Scientist: The target is a bacterial tRNA-specific adenosine deaminase, an enzyme that converts adenosine to inosine in tRNA. The binder is an antibody Fv.

Target sequence: MTTDEYYMNFAITEAEKAGAMGEVPIGAIIVYNDEIIARAHNLREQAQMPTAHAEHIAIEQAAAQIGSWRLEDCTLYVTLEPCVMCSGAIVMSRIPRVVYGASDPKGGCAGSLMDLLQEARFNHRASVTAGILEEQCGTLLKQFFKQLRNKKKIDQSADNTNS

Starting design: VH: QVELVQSGAEVKKPGESLKISCKGSGYSFIGNAIGWVRQAPGKGLEWMGEIDPKTSEIEYSPSFQGQVTISADKSISTAYLQWSSLKASDTAMYYCARVRRFQIYIDYWGQGTLVTVSS VL: DIALTQPASVSGSPGQSITISCTGTSSNVRDFFVVSWYQQHPGKAPKLMIYEVSKRPSGVSNRFSGSKSGNTASLTISGLQAEDEADYYCSSEPSGSNTLVFGGGTKLTVL

This is the structural model for those sequences.
């Protein structure tokens, strides 16, 4: 097991926590000096906040833990490719390294739709390692949305009764 | 140095309420979770739950949900475990513990509070 | 959910090596991903001996080591000493929850 696979497993445990509470199963951790200093998962529905993404919450935890907005010696591990908002937060926080699991063809901004982490016009760039435990990360998302569709079918069947 | 100092032993009757305390010192109290562990006489360790003193979020073990209340007062670096109505089966040693939330282990334990509930 | 199974007791003679096992039973491979070990002498609070499967905190003797293979974690004590006589508990955090789970404990007797 590589070091990146080791740490991605912790991001996956956070994703599984999100899934268990009905959130889209996305998890993130931040590592600093071989120590996990942030663990977070998607909370958008629970918090009713568009910014309550795993990466964004983890970045704020890490900044609080370090006592600085500069996360210059940190690595971010996240189960899904960062979106536009979280890619911006990564750049603004000066995180030098990002590791992600599954690609996001519809919203990813670290290699899919665009690559904000390698944008030369910004004053910071992050190295990216993609595809770490990719199948496991992707399976969590596929299973979550399958279960969500099945719940909608069951709820629609129950609504056929007059209650 | 990190210390977790618990309130003293208690002798109670069934039906009485109780609140025991755990004061942390020598570290950032809001930077770590505080958990509670029960050990019945001659038995093993049982996880009861934890509180994040920064956010006041509480997570209970399923076996203890609704049986106890965990709380904290971050202004005095103190966590609490409380019962509204004690049972004889609540007789046990109760430990508070500093939980390294991001690595999920207990690095420091309090000295324990013995609670005896008898008629 | 996960159950952590430990032998009720183990014994060894001074100078020997002994191993205490902790077996996790679960349908999720991540329910037993990281394991910690605690030592408890009679009448005392537990003490952390191993975290993250194999890491030792500062001040814990290198006679104590941890490992994991599949669903079984092991605590090994080399050069067994009389003061090692205690109860030993493994612990894990099941995936999808914020709770800790303890094994039932193992009583180590030094003969």
């Amino acid at each position: 097991m590589t070091t990146d696979e080791y740490y991605m497993n912790f991001a996956i445990t956070e994703a599984e926590k999100a899934g268990a509470m009905g959130e889209v199963p996305i998890g993130a951790i931040i590592v600093y000096n071989d120590e996990i200093i942030a663990r977070a998962h998607n909370l958008r529905e629970q918090a009713q906040m568009p910014t309550a993404h795993a990466e964004h919450i983890a970045i704020e935890q890490a900044a609080a833990q370090i006592g600085s907005w500069r996360l210059e010696d940190c690595t971010l591990y996240v189960t899904l490719e960062p979106c536009v908002m979280c890619s911006g937060a990564i750049v603004m926080s000066r995180i030098p390294r990002v590791v992600y699991g599954a690609s996001d063809p519809k919203g990813g901004c670290a290699g899919s739709l665009m690559d904000l982490l390698q944008e030369a016009r910004f004053n910071h760039r992050a190295s990216v390692t993609a595809g770490i435990l990719e199948e496991q990360c992707g399976t969590l998302l596929k299973q979550f949305f399958k279960q969500l569709r099945n719940k909608k079918k069951i709820d629609q069947s129950a609504d056929n009764t007059n209650s | 140095q990190v210390e977790l100092v618990q309130s003293g032993a208690e002798v109670k009757k069934p039906g009485e309420s109780l609140k025991i305390s755990c004061k942390g010192s020598g570290y950032s109290f809001i930077g770590n979770a505080i958990g509670w562990v029960r050990q019945a006489p001659g038995k093993g360790l049982e996880w009861m739950g934890e509180i994040d003193p920064k956010t006041s979020e509480i997570e209970y073990s399923p076996s203890f949900q609704g049986q106890v209340t965990i709380s904290a007062d971050k202004s005095i670096s103190t966590a609490y475990l409380q019962w509204s109505s004690l049972k004889a089966s609540d007789t046990a040693m109760y430990y508070c513990a500093r939980v390294r939330r991001f690595q999920i282990y207990i690095d420091y334990w309090g000295q324990g509070t013995l609670v005896t509930v008898s008629s | 959910d996960i159950a952590l199974t430990q032998p009720a007791s183990v014994s060894g003679s001074p100078g020997q090596s002994i191993t205490i096992s902790c077996t996790g039973t679960s349908s999720n491979v991540r329910d037993f991903f990281v394991v910690s070990w605690y030592q408890q002498h009679p009448g005392k609070a537990p003490k952390l001996m191993i975290y993250e499967v194999s890491k030792r905190p500062s001040g814990v003797s290198n006679r104590f080591s941890g490992s994991k293979s599949g669903n079984t974690a092991s605590l090994t004590i080399s050069g067994l000493q009389a003061e090692d006589e205690a109860d030993y508990y493994c612990s894990s955090e099941p995936s999808g929850s914020n709770t800790l789970v303890f094994g039932g404990g193992t009583k180590l007797t030094v003969l």

Where is the site?

Colleague: It spans several helices and a neighbouring stretch of beta structure. All structures and outcomes here are computational predictions, not measurements. Antibody residues are marked heavy or light and numbered sequentially along each chain; the others are the target's.

Scientist: What about histidine in place of light Phe33, which rests against the target's Met1, Tyr6, Asn9 and Phe10?

Colleague: It is predicted to weaken binding sharply, leaving no reliable placement of the antibody. A smaller, more polar ring probably suits this largely hydrophobic patch poorly. The starting sequence remains the working design.

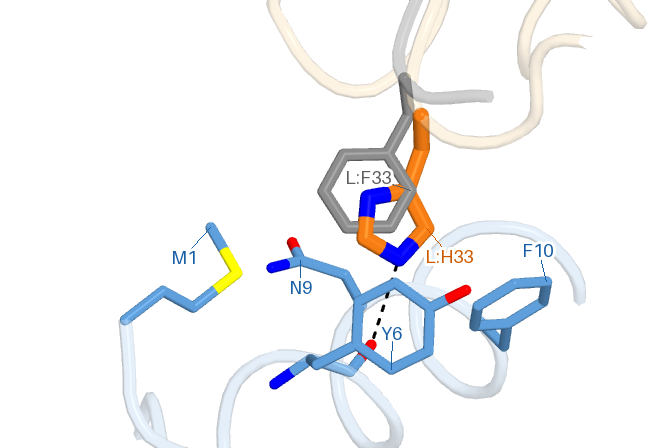
Histidine (orange) in place of light Phe33 (gray), with target Met1, Tyr6, Asn9 and Phe10 (blue). Throughout, dashed lines are the polar contacts of just the one model drawn; the description keeps to bonds found in a majority of the models.

Scientist: And arginine in place of light Glu93, which forms salt bridges with Lys17 and Arg39?

Colleague: Predicted binding is far weaker, so glutamate stays. The docking becomes uncertain, likely because reversing the charge turns attraction into repulsion.

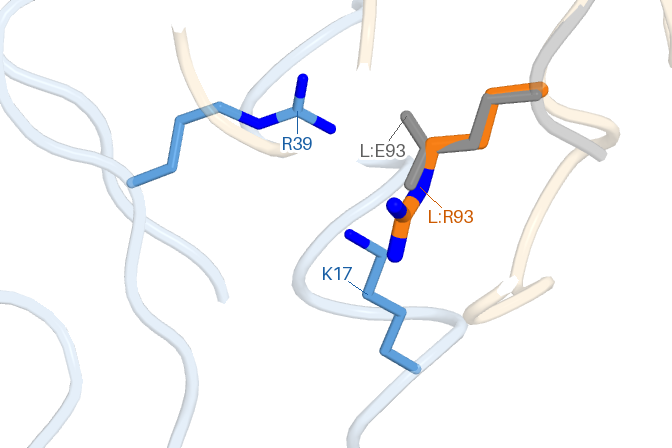
Arginine in place of light Glu93, overlaid on the earlier pose, with target Lys17 and Arg39.

Scientist: Heavy Pro53, in CDR-H2, has no stable contact with the target. What does leucine do in its place?

Colleague: It is predicted to strengthen binding and enters the working design. Leucine makes no lasting contact either, but the antibody shifts. Heavy Ile30 now lies against Tyr32 and Gln65, and the backbone of heavy Gly31 hydrogen-bonds to Gln65. Light Phe33 leaves Met1 and Tyr6, and light Ser95 loses its hydrogen bond to Glu16. Removing proline's backbone constraint may let the heavy loops settle closer.

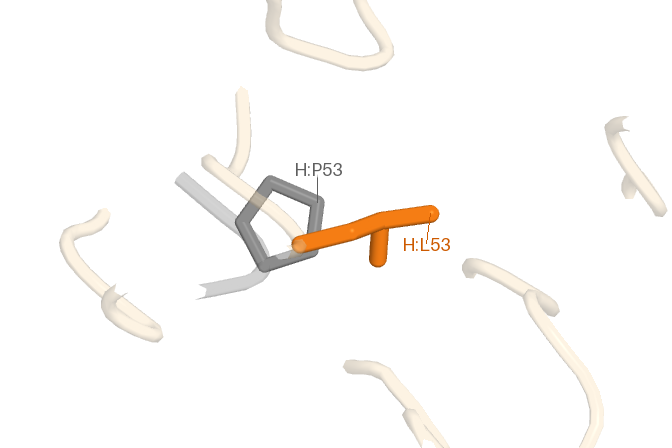
Leucine in place of heavy Pro53, with the earlier binder overlaid on the new pose.

Scientist: What about asparagine in place of heavy Thr55, which sits against Ala64?

Colleague: That is predicted to weaken binding, so threonine stays. Asparagine loses the contact and heavy Ile30 leaves Tyr32, although light Phe33 regains Met1 and Tyr6. Threonine's methyl group probably suits alanine better than a polar amide does.

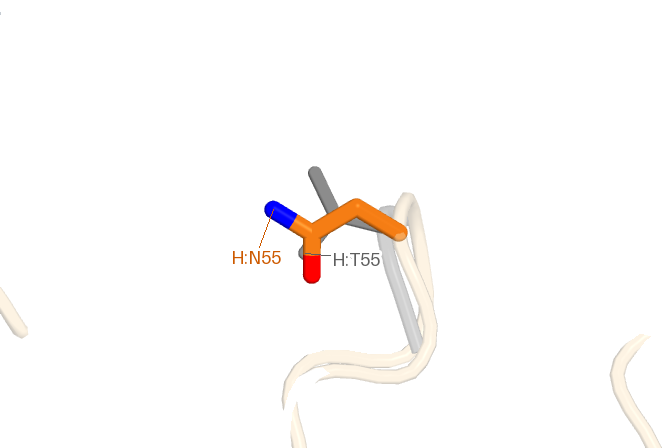
Asparagine in place of heavy Thr55, with the earlier binder overlaid on the new pose.

Scientist: Heavy Phe102, in CDR-H3, lies along Ile36, Ile37, Ala38 and Arg39, with a backbone hydrogen bond to Arg39. What about isoleucine in its place?

Colleague: Modelled binding weakens greatly, with no dependable pose, and the edit is dropped. A branched side chain probably cannot cover this strand as the broad, flat ring does.

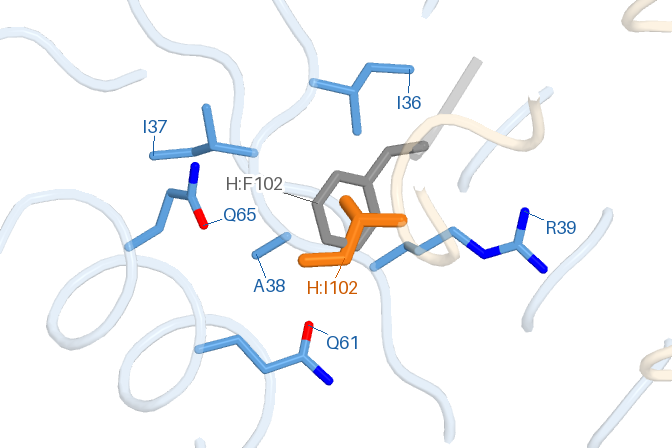
Isoleucine in place of heavy Phe102, with target Ile36, Ile37, Ala38, Arg39, Gln61 and Gln65.

Scientist: And leucine in place of heavy Phe29, which only grazes Gln65?

Colleague: This is predicted to strengthen binding, and it joins the working design. Leucine also just brushes Gln65, so the contacts do not explain the gain.

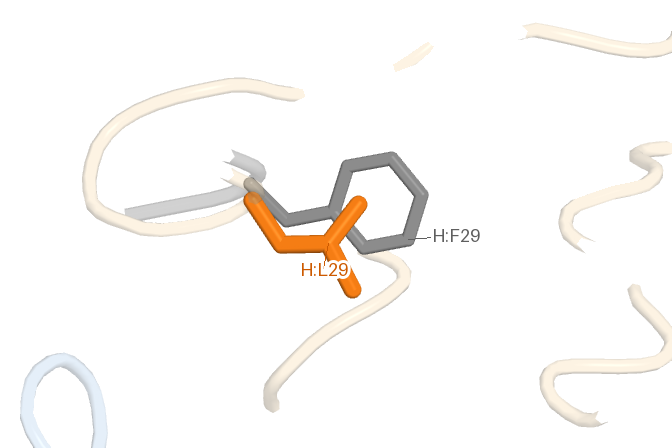
Leucine in place of heavy Phe29.

Scientist: Light Arg30 leans on Glu16 and forms a salt bridge with it. What happens with serine in its place?

Colleague: Predicted binding is about the same, and the working design keeps arginine. Serine only skims Thr13 and Glu16, suggesting that the salt bridge adds little overall.

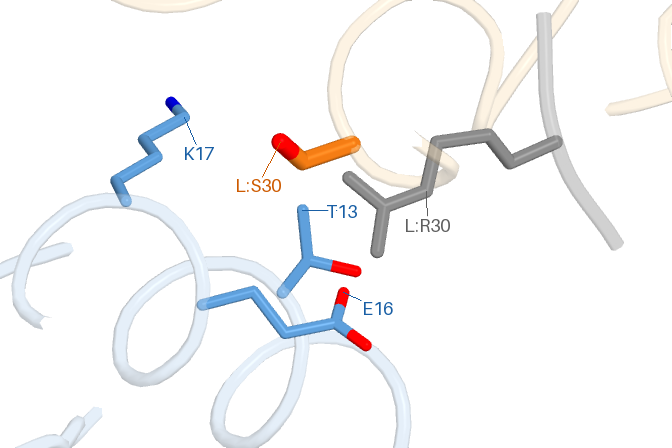
Serine in place of light Arg30, with target Thr13, Glu16 and Lys17 in the new pose.

Scientist: What about tyrosine in place of light Phe32, which has no consistent target contact?

Colleague: It leaves predicted binding essentially unchanged and is not kept. Tyrosine finds no steady partner either, so its added hydroxyl seems to have nothing to do in this pose.

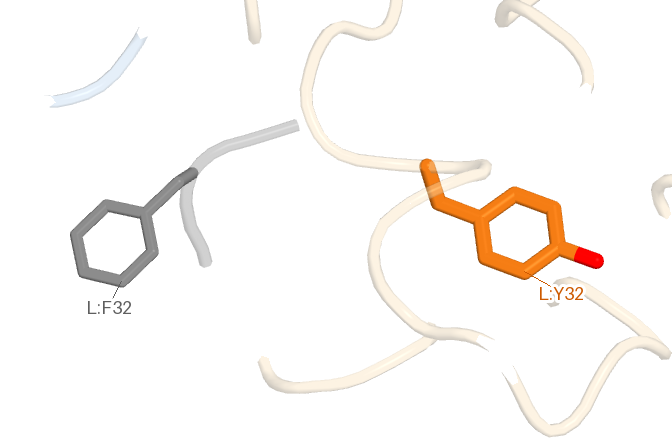
Tyrosine in place of light Phe32, with the earlier binder overlaid on the new pose.

Scientist: And valine in place of heavy Ile30, which touches Tyr32 and Gln65?

Colleague: That design is predicted to bind more weakly, so isoleucine stays. Valine hardly reaches Ala64 and Gln65, and the antibody moves. Heavy Gly31, Asp52 and Lys54 all lose their hold on Gln65. In exchange, heavy Phe102 meets Gln61, heavy Ile104 meets Arg39, and heavy Gln103 hydrogen-bonds to the Ile36 backbone. Isoleucine's extra length may keep the heavy loops seated around Gln65.

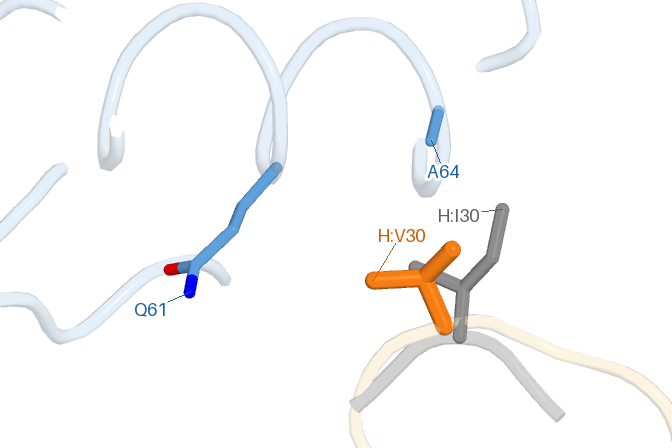
Valine in place of heavy Ile30, with target Gln61 and Ala64 in the new pose.

Scientist: What about glutamine in place of heavy Arg100, together with arginine in place of light Glu93? Heavy Arg100 forms a salt bridge with Glu35, while light Glu93 pairs with Lys17 and Arg39, close to the like-charged Glu14.

Colleague: The pair is predicted to weaken binding severely, and neither is kept. No trustworthy pose emerges. The light-chain charge reversal is already damaging alone in the starting design, so this says little about heavy Arg100.

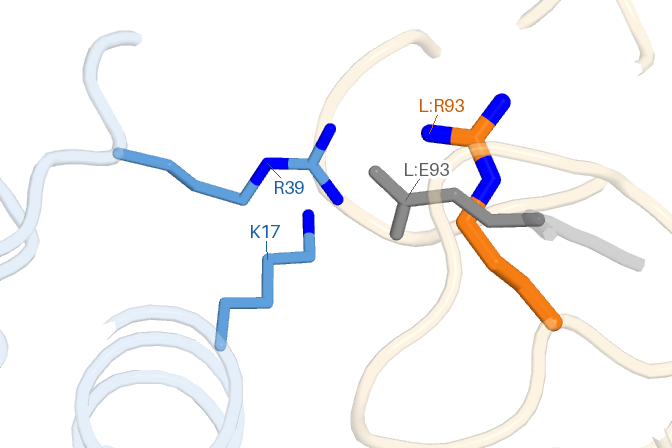
Arginine in place of light Glu93, with target Lys17 and Arg39.

Scientist: What about asparagine in place of light Arg30, the partner of Glu16, with alanine in place of light Pro94, which has no settled contact?

Colleague: Together they are predicted to strengthen binding, and both enter the working design. Light Asn30 hydrogen-bonds to Asn9, while light Ala94 has no regular partner. Light Val29 now meets Leu140 and light Phe32 lies against Tyr6 and Phe10, as light Val34 leaves Phe10. CDR-L1 seems to fit better in this arrangement, but neither edit can be credited alone.

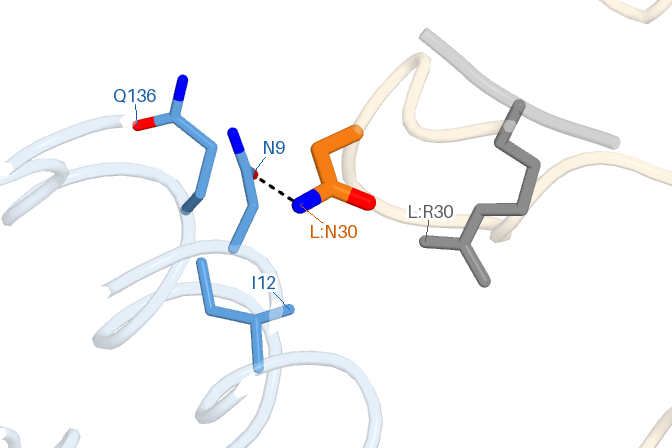
Asparagine in place of light Arg30, with target Asn9, Ile12 and Gln136 in the new pose.

Scientist: And isoleucine in place of heavy Asn32, which just brushes Gln65?

Colleague: Computed binding hardly changes, so asparagine stays. Isoleucine's contact with Gln65 is just as marginal, which may be why polarity matters little here.

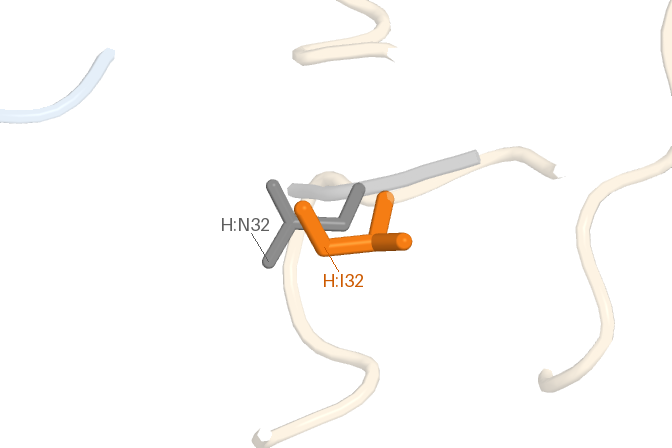
Isoleucine in place of heavy Asn32.

Scientist: Light Phe32 now covers Tyr6, Asn9 and Phe10, and light Asn98 hydrogen-bonds to Lys17. What about isoleucine in place of the former and serine in place of the latter?

Colleague: Predicted binding weakens, and both edits are dropped. Neither new residue holds a contact. Light Val34 regains Phe10, but light Val29 leaves Leu140, and the hydrogen bonds from light Asn30 to Asn9 and from the light Ser97 backbone to Lys17 disappear. Losing the ring, the amide or both could be responsible.

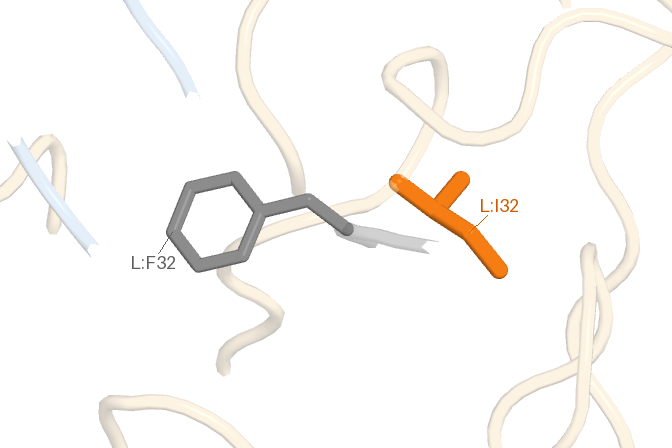
Isoleucine in place of light Phe32, with the earlier binder overlaid on the new pose.

Scientist: What about serine in place of heavy Arg101, which scarcely reaches Gln65?

Colleague: It is predicted to weaken binding drastically, so arginine stays. The antibody has no clear placement, which so faint a contact does not explain. Arginine might support the shape of CDR-H3.

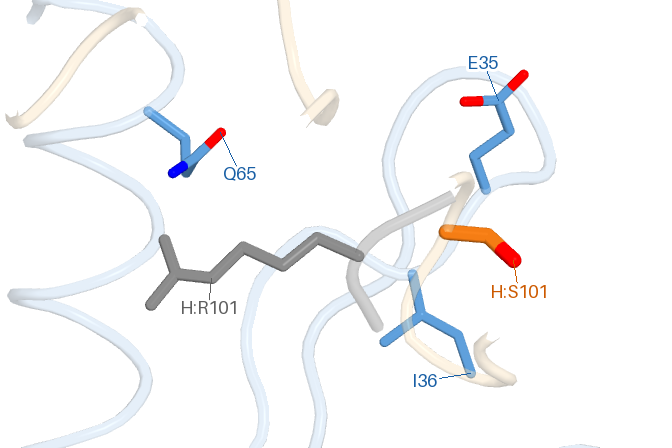
Serine in place of heavy Arg101, overlaid on the earlier pose, with target Glu35, Ile36 and Gln65.

Scientist: And asparagine in place of heavy Asp52, with proline in place of light Asn98? The old residues hydrogen-bond to Gln65 and Lys17, respectively.

Colleague: Much weaker binding is predicted, and the working design stands. Heavy Asn52 only grazes Gln65, and light Pro98 has no stable contact. Heavy Ile30 and Phe102 lose Gln65 and light Val29 loses Leu140, while light Phe33 gains Asn9 and Phe10 and light Val34 gains Phe10. The lost hydrogen bonds or proline's rigidity may be to blame, but the edits cannot be separated.

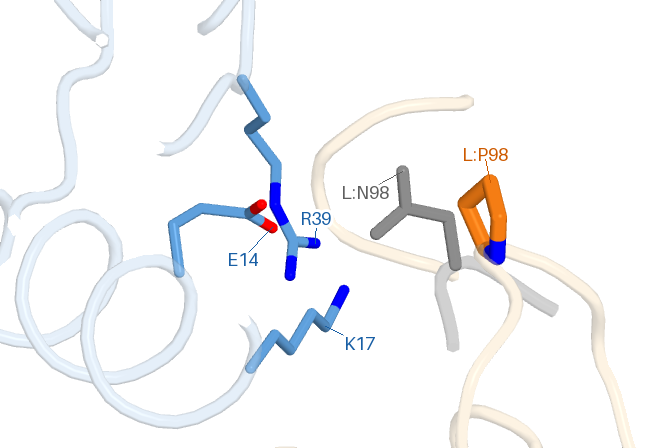
Proline in place of light Asn98, with target Glu14, Lys17 and Arg39.

Scientist: What about asparagine in place of light Phe32, the ring against Tyr6, Asn9 and Phe10?

Colleague: It is predicted to weaken binding and is not kept. Asparagine sits against Thr13 instead. Light Lys55 gains a hydrogen bond to Tyr6, but light Val29, Asn30 and Ser97 lose Leu140, Asn9 and Lys17, respectively. In the working design's arrangement, the ring probably anchors the loop on the aromatic patch.

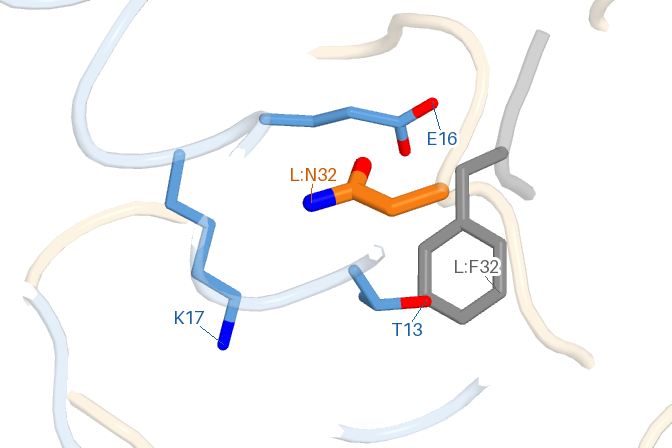
Asparagine in place of light Phe32, with target Thr13, Glu16 and Lys17 in the new pose.

Scientist: Which design is best overall?

Colleague: The one with leucine in place of both heavy Phe29 and heavy Pro53, asparagine in place of light Arg30, and alanine in place of light Pro94. It is predicted to bind far more strongly than the start, with a confidently modelled interface.

Final design: VH: QVELVQSGAEVKKPGESLKISCKGSGYSLIGNAIGWVRQAPGKGLEWMGEIDLKTSEIEYSPSFQGQVTISADKSISTAYLQWSSLKASDTAMYYCARVRRFQIYIDYWGQGTLVTVSS VL: DIALTQPASVSGSPGQSITISCTGTSSNVNDFFVVSWYQQHPGKAPKLMIYEVSKRPSGVSNRFSGSKSGNTASLTISGLQAEDEADYYCSSEASGSNTLVFGGGTKLTVL

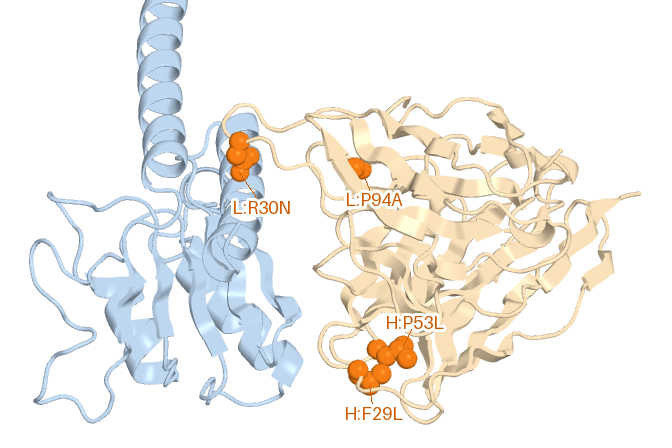
The final complex, with the target pale blue, the binder pale orange and side chains changed from the start as orange spheres.

Scientist: So what does this target want from a binder?

Colleague: The predictions favor an aromatic ring at heavy 102 along the strand from Ile36 to Arg39, and an acid at light 93 facing Lys17 and Arg39. Around Tyr32, Ala64 and Gln65, they favor the nonpolar reach of heavy Ile30 and Thr55, alongside hydrogen bonds from heavy Gly31 and Asp52. In the final arrangement, they favor a ring at light 32 against Tyr6 and Phe10. Light Asn30 and Asn98 bond to Asn9 and Lys17, and heavy Arg100 pairs with Glu35, though their separate worth is unresolved.

Residues with little contact matter too: the predictions prefer leucine at heavy 29 and 53, and arginine at heavy 101. They argue against a positive charge at light 93, a shorter side chain at heavy 30, an amide at heavy 55, and trading a well-packed phenylalanine for something smaller or more polar.